# Mutating an antibody Fv against a heavy metal-binding domain-containing protein

The surface covered by this antibody Fv spanned a helix, the neighbouring strands and a short loop of its target, a heavy metal-binding domain-containing protein from Pseudomonadota. The helix presented mostly acidic and polar side chains, while the strands mixed aromatic and aliphatic residues with polar and charged ones. All structures and outcomes here were computed, and none was measured in an assay.

Target sequence: MNIITADTLPNNMRIKEIHGIIETTYPIEISKKGFIRGLVERNKNEHQEAYDNFVNSAKELGNGNTIYGVKISTAIGSFSNGTYLYITYYGTIATTEIIE

Starting Fv: VH: EVQLLESGGGLVQPGGSLRLSCAASGFTFSDHPMNWVRQAPGKGLEWVSSIRSIGHSTYYADSVKGRFTISRDNSKNTLYLQMNSLRAEDTAVYYCAGMIFEGPGWVWGQGTTVTVSS VL: DIQMTQSPSSLSASVGDRVTITCRSSQRVYNQLNWYQQKPGKAPKLLIFVAKDLQSGVPSRFRGSGSETDFTLTISGLQPEDSATYYCQQAYFLLLTFGGGTKVEIK

A model of the two together, with the target as the first chain:
């Protein structure tokens, strides 16, 4: 699975078929670990979880080999028992091929 | 107040078709992914289908793939499930549900009953 | 698809008891696991999300724990109104799945 943030493909690739948009939103709890501590100490692992959620979801669909134009958005949600960071990945899932 | 109200259930013969609707109110419907979940009589919950807020991304359980189509009309705040080639095992209460407020969990409608019998 | 194995399928307990329900996923779902309560003739009600966080208005006698593949719902001090069927649900994969349910009855 090729994951590309650029809005266009490298010169050695072309689009065979566009399958649509893929979007995942992953919640990360941050309040019970201390606001600053939770973001700093666990940032690497929890962001990897959100990324893996996005990639695994694309693989589960099984209709493309590339996601391009990938964007990341975050939002904070507050609840009575904690605060959550929501990480949204979205992009265009497509089938691409290498050009010689 | 958030409300989800399913309708369109009924009795249908095997091989028949039915369209379910879910009327949404009390929130900005177009901001939220939506789902259909069913429950056969005396059985557990089974996820059926999901649709993202943009309407381009839809997902289906293997048991209904190719027979059911989820859609939405955000201008009418309405979620749909078109059910074709119905089978006896599709007999269930059908709920619409989605993450609407208050966290990553779902709010549920009251359900509409579909009975497929010959 | 992800299989969610829930046990026991039913249990009977007395008011004041501690009951434990387990849910196991066939693949890693990190903490993306929800618990629902359903009473007869009613829609499911969210109890716990992201494995351990209580939904607003849910009594503190409900506790969720676990991560990765093994999850537990515990009711400490069972009350008559807790007679219901409980379901786990993984929310990590786009093709969502529920556990088979656990019916809790009061003796």
């Amino acid at each position: 699975m090729n994951i590309i943030t650029a809005d266009t493909l490298p010169n050695n690739m072309r689009i065979k078929e566009i399958h649509g948009i893929i979007e995942t939103t992953y919640p990360i709890e941050i309040s019970k670990k201390g606001f600053i501590r939770g973001l700093v100490e666990r940032n690497k692992n929890e962001h990897q979880e959100a990324y893996d959620n996005f990639v695994n979801s694309a693989k589960e669909l099984g209709n493309g080999n590339t996601i391009y134009g990938v964007k990341i958005s975050t939002a904070i949600g507050s609840f009575s028992n904690g605060t959550y960071l929501y990480i949204t990945y979205y992009g265009t899932i497509a089938t691409t091929e290498i050009i010689e | 107040e958030v409300q989800l109200l399913e309708s369109g259930g009924g009795l249908v013969q095997p091989g028949g078709s039915l369209r379910l609707s879910c009327a949404a109110s009390g929130f900005t419907f177009s901001d939220h992914p939506m789902n259909w979940v069913r429950q056969a009589p005396g059985k557990g919950l089974e996820w059926v289908s999901s649709i993202r807020s943009i309407g381009h991304s839809t997902y289906y359980a293997d048991s209904v793939k190719g027979r059911f189509t989820i859609s939405r009309d955000n201008s009418k705040n309405t979620l749909y499930l078109q059910m074709n080639s119905l089978r006896a095992e599709d007999t269930a209460v059908y709920y619409c549900a989605g993450m609407i407020f208050e966290g990553p969990g779902w709010v549920w409608g009251q359900g509409t009953t579909v009975t497929v019998s010959s | 698809d992800i299989q969610m194995t829930q046990s026991p399928s039913s249990l009977s307990a007395s008011v004041g008891d501690r009951v434990t329900i387990t849910c196991r996923s066939s693949q890693r779902v990190y903490n993306q696991l929800n618990w629902y309560q359903q009473k007869p003739g009613k829609a499911p009600k969210l109890l716990i999300f992201v494995a351990k966080d209580l939904q607003s208005g849910v009594p503190s006698r409900f506790r969720g724990s676990g991560s990765e593949t093994d999850f537990t719902l515990t009711i400490s001090g069972l009350q008559p109104e807790d007679s219901a069927t409980y379901y786990c649900q993984q929310a990590y994969f786009l093709l969502l799945t529920f556990g088979g349910g656990t019916k809790v009855e009061i003796k």

Binder residues carry HC (heavy chain) or LC (light chain), and all others belong to the target. Numbering is sequential along each chain and follows no antibody scheme.

In the starting model, CDR-H2 met target I21, E23 and L61. LC Y30 and CDR-L3 lay along the helix, LC Q32 rested on target Y26 and P27, and CDR-L2 reached target K32, N81 and Y84. Each variant was built on and compared with the baseline, meaning the best design up to that point.

## LC Y92R

LC Y92R was computed against the baseline and came out negative for binding. The CDR-L3 tyrosine had packed against target Y26 and N53 and formed hydrogen bonds with N53 and N56. The variant could not be placed reliably on the target, so its contacts were unknown. A flexible, charged arginine was probably a poor substitute for a flat ring lying between strand and helix. The tyrosine stayed.

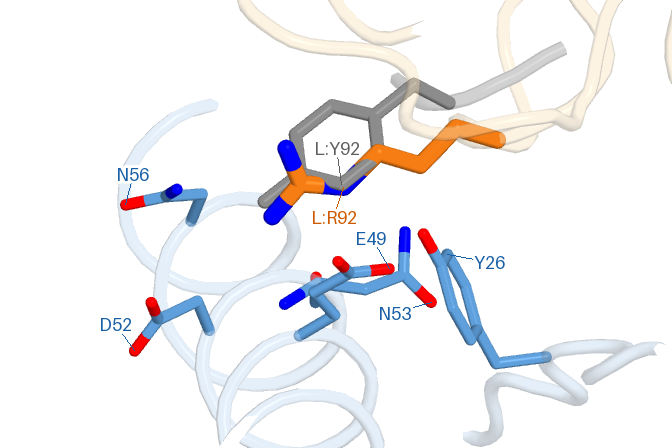
LC Y92R laid onto the earlier design's pose, with the old side chain in gray, the new one in orange and target Y26, E49, D52, N53 and N56 in blue. In every panel, a dashed line is a polar contact in that particular model; the discussion ignores those that don't recur across predictions.

## HC E102L

Under the HC E102L variant, interaction with the target was predicted to be essentially unaffected. This CDR-H3 position only grazed target F79, whether as glutamate or as leucine. The hydrophobic replacement apparently sat too far out to gain from the aromatic ring, and it was not kept.

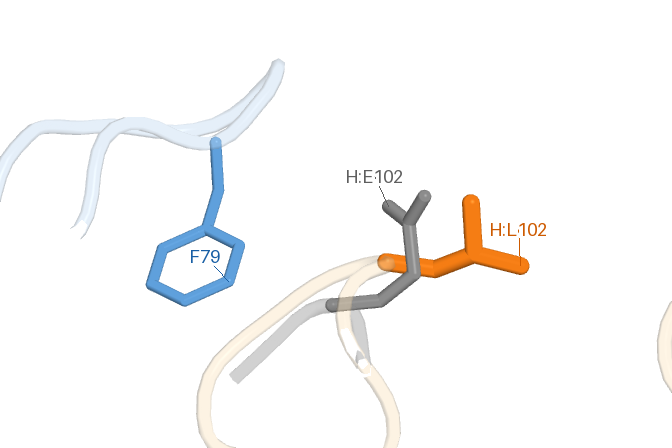
HC E102L beside target F79.

## LC N31F and LC D53L

The binder bearing LC N31F and LC D53L underperformed the baseline in the prediction. LC N31 in CDR-L1 had made little contact with target Y26. LC D53 in CDR-L2, although close to the like charge of target E29, had formed a salt bridge with K32 and a hydrogen bond with Y84, neither of which a leucine side chain can make. No dependable binding geometry emerged, and the loss could not be assigned to either mutation. Both were dropped.

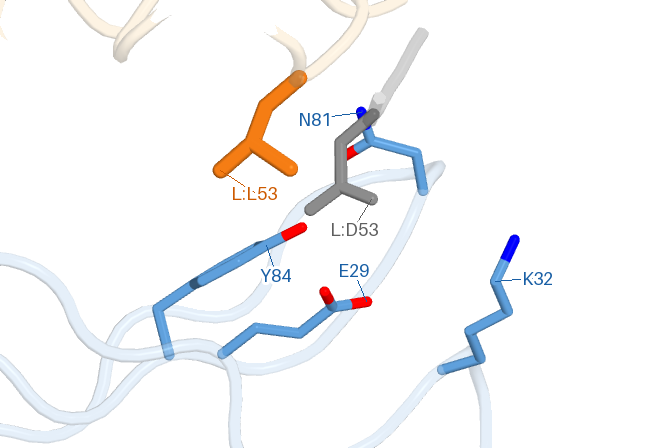
LC D53L among target E29, K32, N81 and Y84.

## LC N31I

For predicted binding, LC N31I was harmful. The asparagine had only brushed target Y26, yet isoleucine left the placement of the Fv uncertain. The contacts did not explain this. A small polar residue may have suited the shape or solvent exposure of CDR-L1, which would also fit the variant containing LC N31F. The baseline stood.

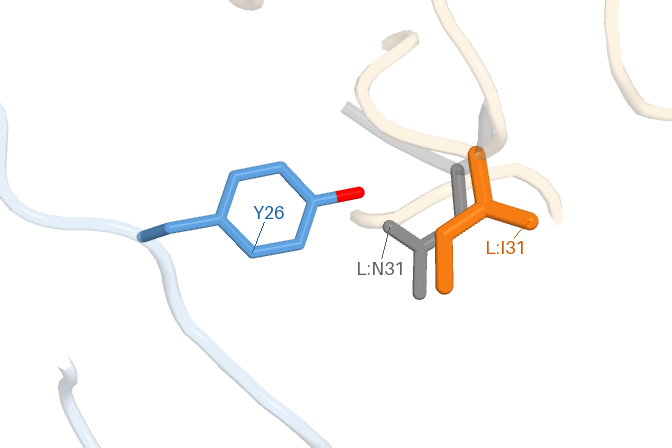
LC N31I next to target Y26.

## LC Y30L and LC Y92N

LC Y30L and LC Y92N were assessed together, and the verdict was a predicted loss. LC Y30 had lain against target E49 and hydrogen-bonded to D52, while LC Y92 engaged Y26, N53 and N56. The modelled complex was too uncertain to show what the replacements did. Removing both rings plausibly cost the light chain much of its hold on the helix, though their shares could not be separated. Neither mutation was kept.

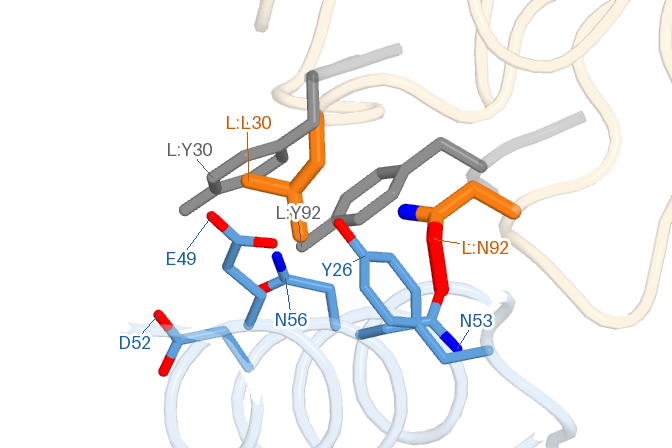
LC Y92N and LC Y30L with target Y26, E49, D52, N53 and N56.

## HC S53K

Against the target, HC S53K made for a binder of about the same predicted strength. The CDR-H2 serine had been at the fringe of target E23, and so was the lysine. No salt bridge appeared despite the opposite charges, and the serine was retained.

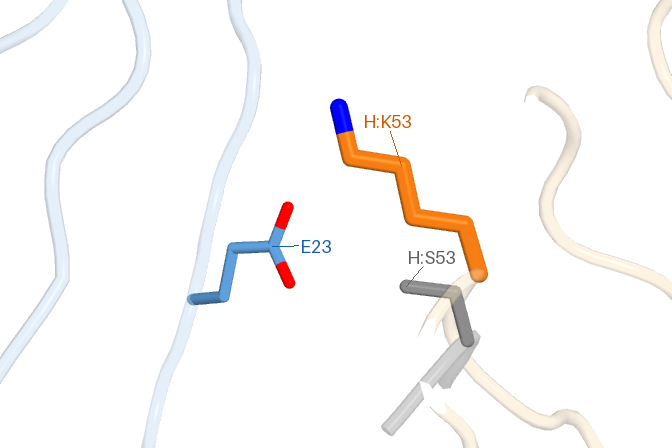
HC S53K beside target E23.

## HC I54M and HC Y59F

Computed against the baseline, HC I54M with HC Y59F was negative for binding. In CDR-H2, HC I54 had packed against target I21, and HC Y59 against L61. Both swaps were chemically mild, one exchanging a branched chain for a flexible one and the other removing a hydroxyl. Even so, the variant had no trustworthy placement, which left the cause unresolved. It was discarded.

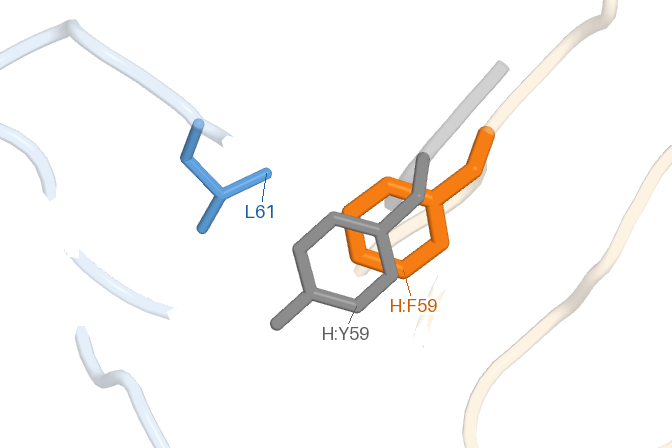
HC Y59F next to target L61.

## HC R52N and HC Y59Q

With HC R52N and HC Y59Q, interaction with the target was predicted to be favoured. HC R52 had hydrogen-bonded to the backbone of target E23, whereas the shorter asparagine packed against that residue. HC Q59 largely gave up the tyrosine's contact with target L61.

The new contacts appeared in CDR-H3, where HC M99 reached target Y86 and HC F101 reached T25 and Y86, although LC L94 in CDR-L3 lost target S57. Smaller CDR-H2 side chains may have let the heavy chain settle closer to the strands. Neither mutation was tested alone, and both entered the baseline.

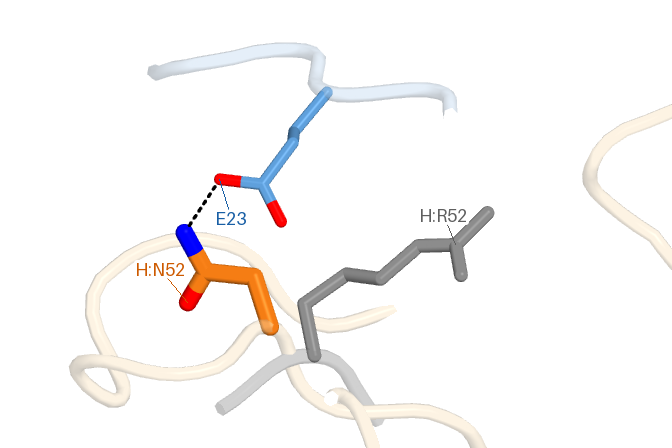
HC R52N beside target E23.

## HC G103E and LC D53S

The binder bearing HC G103E and LC D53S was predicted to outperform the baseline. HC position 103 remained marginal to target F79. At LC position 53, serine kept the hydrogen bond to target Y84 and replaced the like-charge encounter with E29 by a hydrogen bond. Elsewhere, HC P104 settled against target F79 and Y84, and LC L94 gained T24 while losing its backbone hydrogen bond to E60.

Relief of charge repulsion was a plausible reason for the gain, but an effect of HC G103E on the shape of CDR-H3 could not be excluded. Both were carried forward.

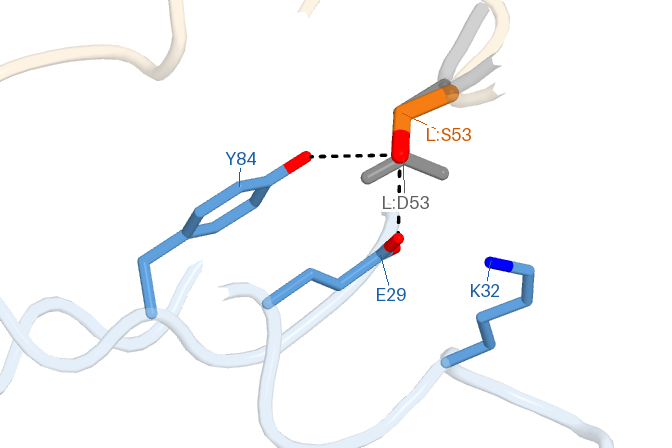
LC D53S with target E29, K32 and Y84.

## LC L54Y and LC L95S

For modelled binding, LC L54Y with LC L95S was inconsequential. LC Y54 preserved the backbone hydrogen bond to target N81 and added packing against R37. LC S95 exchanged the leucine's packing against target E60 for hydrogen bonds to it.

Other contacts also formed, including HC Q59 with target L61, but HC H56 lost I21 and LC L94 lost I22 and T24. The gains and losses seemed to cancel, and the baseline did not change.

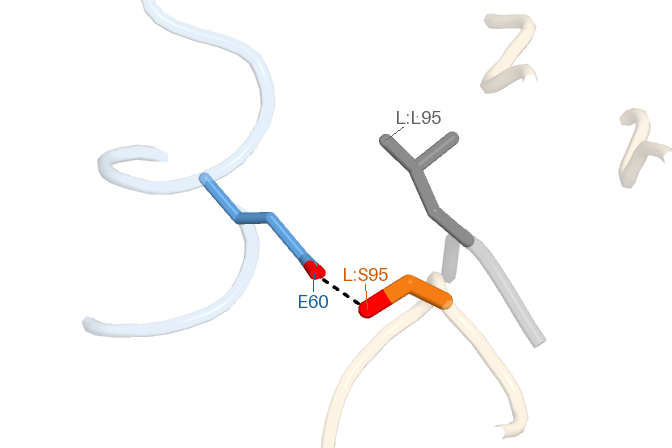
LC L95S next to target E60.

## LC Q55L

LC Q55L was evaluated, and the verdict was a predicted gain. Neither glutamine nor leucine at this CDR-L2 position made more than glancing contact with target N81. The differences arose in the other chain: HC N52 and the backbone of HC S53 gained hydrogen bonds to target E23, and HC F101 reached A75, while HC P104 left Y84.

Local contacts did not account for the improvement, so the leucine may have acted indirectly on how the Fv was seated. It joined the baseline.

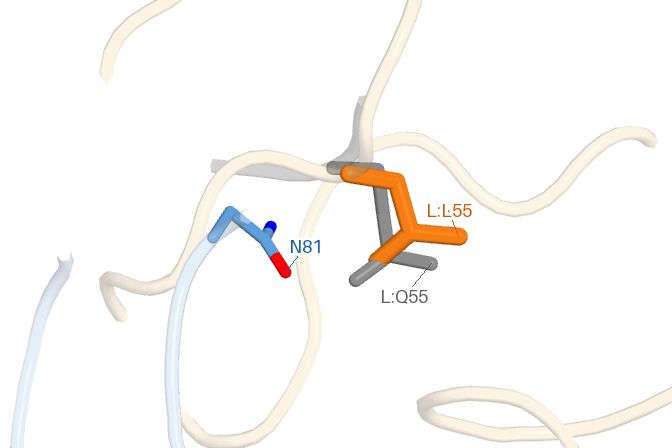
LC Q55L near target N81.

## HC N52L and HC I100F

HC N52L with HC I100F made for a far worse predicted binder. Leucine still lay against target E23 but could not reproduce the asparagine's hydrogen bond. The backbone bond from HC S53 to E23 also disappeared, as did the packing of HC H56 against target I21 and HC M99 against T25.

HC position 100 stayed peripheral to target Y86. That pointed toward lost polar pairing around E23, although the bulkier phenylalanine could also have disturbed CDR-H3. Both mutations were rejected.

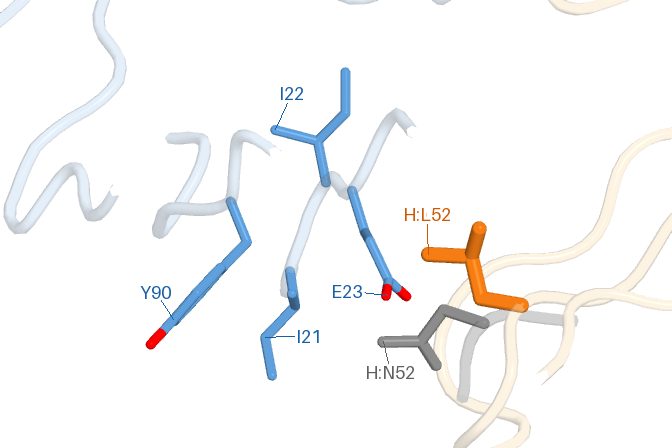
HC N52L with target I21, I22, E23 and Y90.

## LC F93Y and LC L94Q

The computed outcome for LC F93Y with LC L94Q was strongly negative for binding. LC Y93 kept contact with target E60 but lost N56. LC L94 had nestled among target I22, T24 and S57, and of these the glutamine retained only S57. It instead hydrogen-bonded to the backbone of target E23 and, through its own backbone, to E60, while HC N52 lost its hold on E23.

The new polar bonds apparently did not repay the lost packing and the disruption at CDR-H2. The pair was not kept.

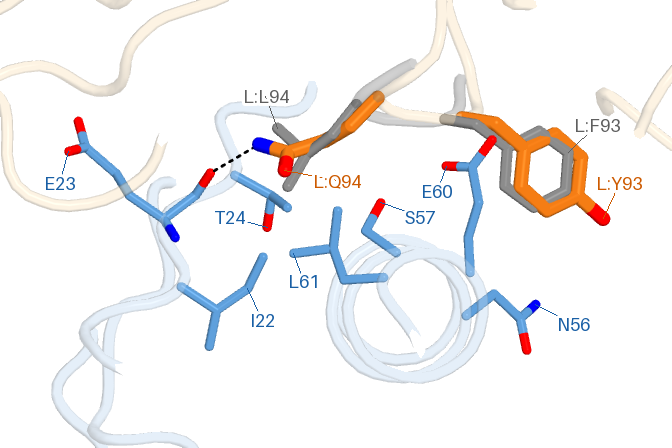
LC L94Q and LC F93Y among target I22, E23, T24, N56, S57, E60 and L61.

## HC Q59Y and LC S53D

Under HC Q59Y and LC S53D, both returns to starting residues, interaction was predicted to be disfavoured. The tyrosine regained its packing against target L61. The aspartate formed a salt bridge with target K32 and kept the bond to Y84, but put a negative charge beside E29, where serine had offered a hydrogen bond.

Repulsion from E29 may have outweighed the restored contacts, consistent with the earlier gain involving LC D53S, though neither variant isolated that position. The baseline was retained.

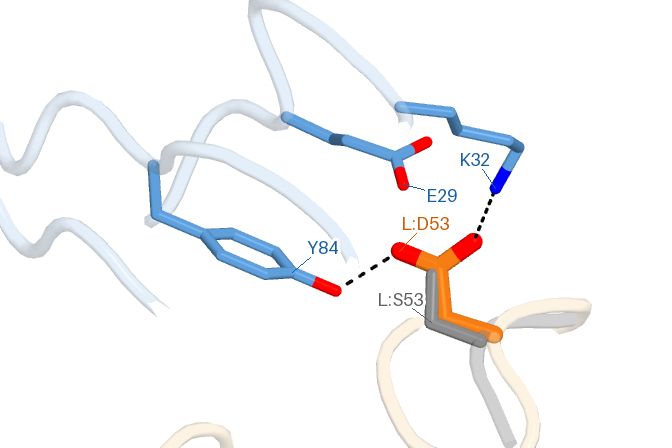
LC S53D with target E29, K32 and Y84.

## HC E102D and LC F93Y

The binder bearing HC E102D and LC F93Y fell short of the baseline in predicted binding. HC D102 remained at the edge of target F79, and LC Y93 packed against N56 and E60 as the phenylalanine had. Farther away, HC S53 lost its hydrogen bonds to target E23 and LC L94 lost T24.

These losses suggested a shift in seating that the mutated residues' own contacts did not explain. Neither mutation was adopted.

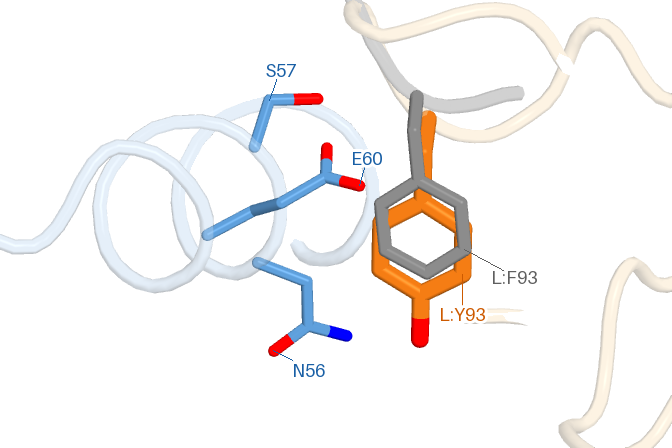
LC F93Y beside target N56, S57 and E60.

## LC Y30F and LC F49L

For predicted binding, LC Y30F with LC F49L was very harmful. LC F30 still rested on target E49 but lacked the hydroxyl to bond with D52. At framework position LC 49, leucine kept target Y84 but no longer reached P27. HC S53 also lost its bonds to target E23, and HC F101 lost A75.

Either the missing hydroxyl or the missing ring could have driven the decline, and both original residues stayed.

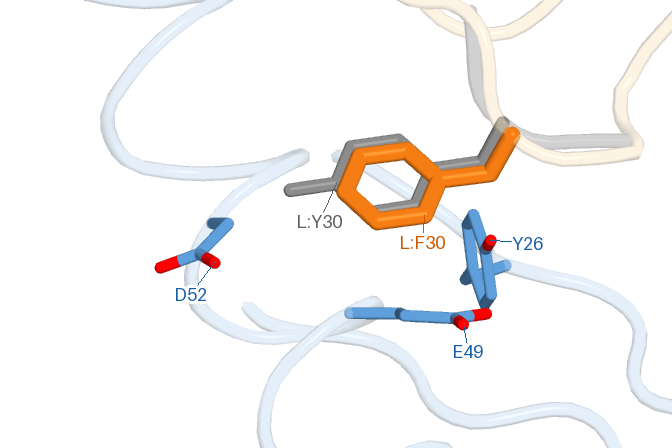
LC Y30F with target Y26, E49 and D52.

## HC N52H and HC M99L

Against the target, HC N52H with HC M99L made for a worse binder in the model. Histidine packed against target I22 and E23 without the asparagine's hydrogen bond. HC M99 had stretched across target T25, P27 and Y86, whereas leucine reached only P27. LC S53 also lost its bond to target Y84.

Histidine probably had unsuitable geometry for bonding to E23, and branched leucine probably lacked methionine's reach. The variant was set aside.

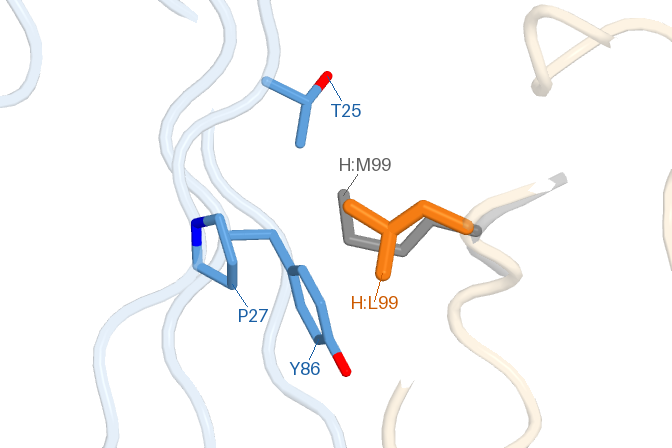
HC M99L among target T25, P27 and Y86.

## The resulting design

The best design was the baseline established by LC Q55L. It carried HC R52N, HC Y59Q, HC G103E, LC D53S and LC Q55L. Its predicted binding was far better than that of the starting Fv, and its interface was modelled with moderate confidence.

Final Fv: VH: EVQLLESGGGLVQPGGSLRLSCAASGFTFSDHPMNWVRQAPGKGLEWVSSINSIGHSTQYADSVKGRFTISRDNSKNTLYLQMNSLRAEDTAVYYCAGMIFEEPGWVWGQGTTVTVSS VL: DIQMTQSPSSLSASVGDRVTITCRSSQRVYNQLNWYQQKPGKAPKLLIFVAKSLLSGVPSRFRGSGSETDFTLTISGLQPEDSATYYCQQAYFLLLTFGGGTKVEIK

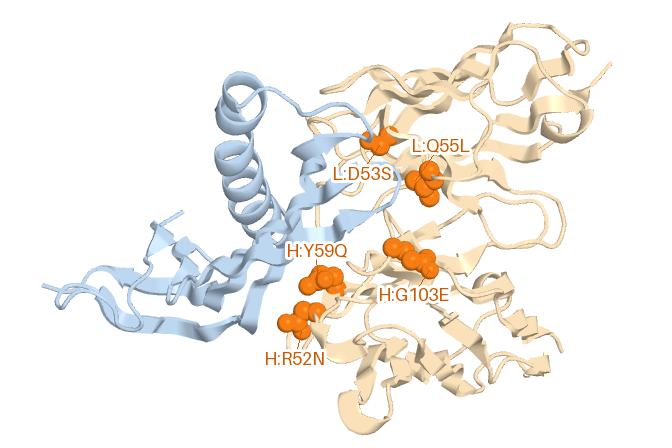
The whole final complex, with the target in pale blue, the binder in pale orange and side chains that differ from the start as orange spheres.

## What this target wanted from a binder

Along the helix, the predictions favoured side chains that both packed and hydrogen-bonded: LC Y30 at target E49 and D52, and LC Y92 at Y26, N53 and N56. Across the strands they favoured hydrophobic side chains with sufficient reach, namely LC L94 at target I22 and T24, LC F49 at P27 and Y84, and HC M99 and HC F101 around T25 and Y86.

Beside the strand glutamates, the best models used small, neutral hydrogen-bond donors: HC N52 and HC S53 for target E23, and LC S53 for E29. Just outside the main contacts, single mutations supported leucine over glutamine at LC 55 and asparagine over isoleucine at LC 31, while HC E102L and HC S53K brought no clear benefit.

The predictions disfavoured variants that replaced the helix-facing LC tyrosines, put an acid beside target E29, made LC 94 polar, added a hydroxyl to LC F93 or sacrificed the CDR-H2 hydrogen bonds to the E23 side chain. Most of these changes came in pairs, so the preference at each position remained an inference.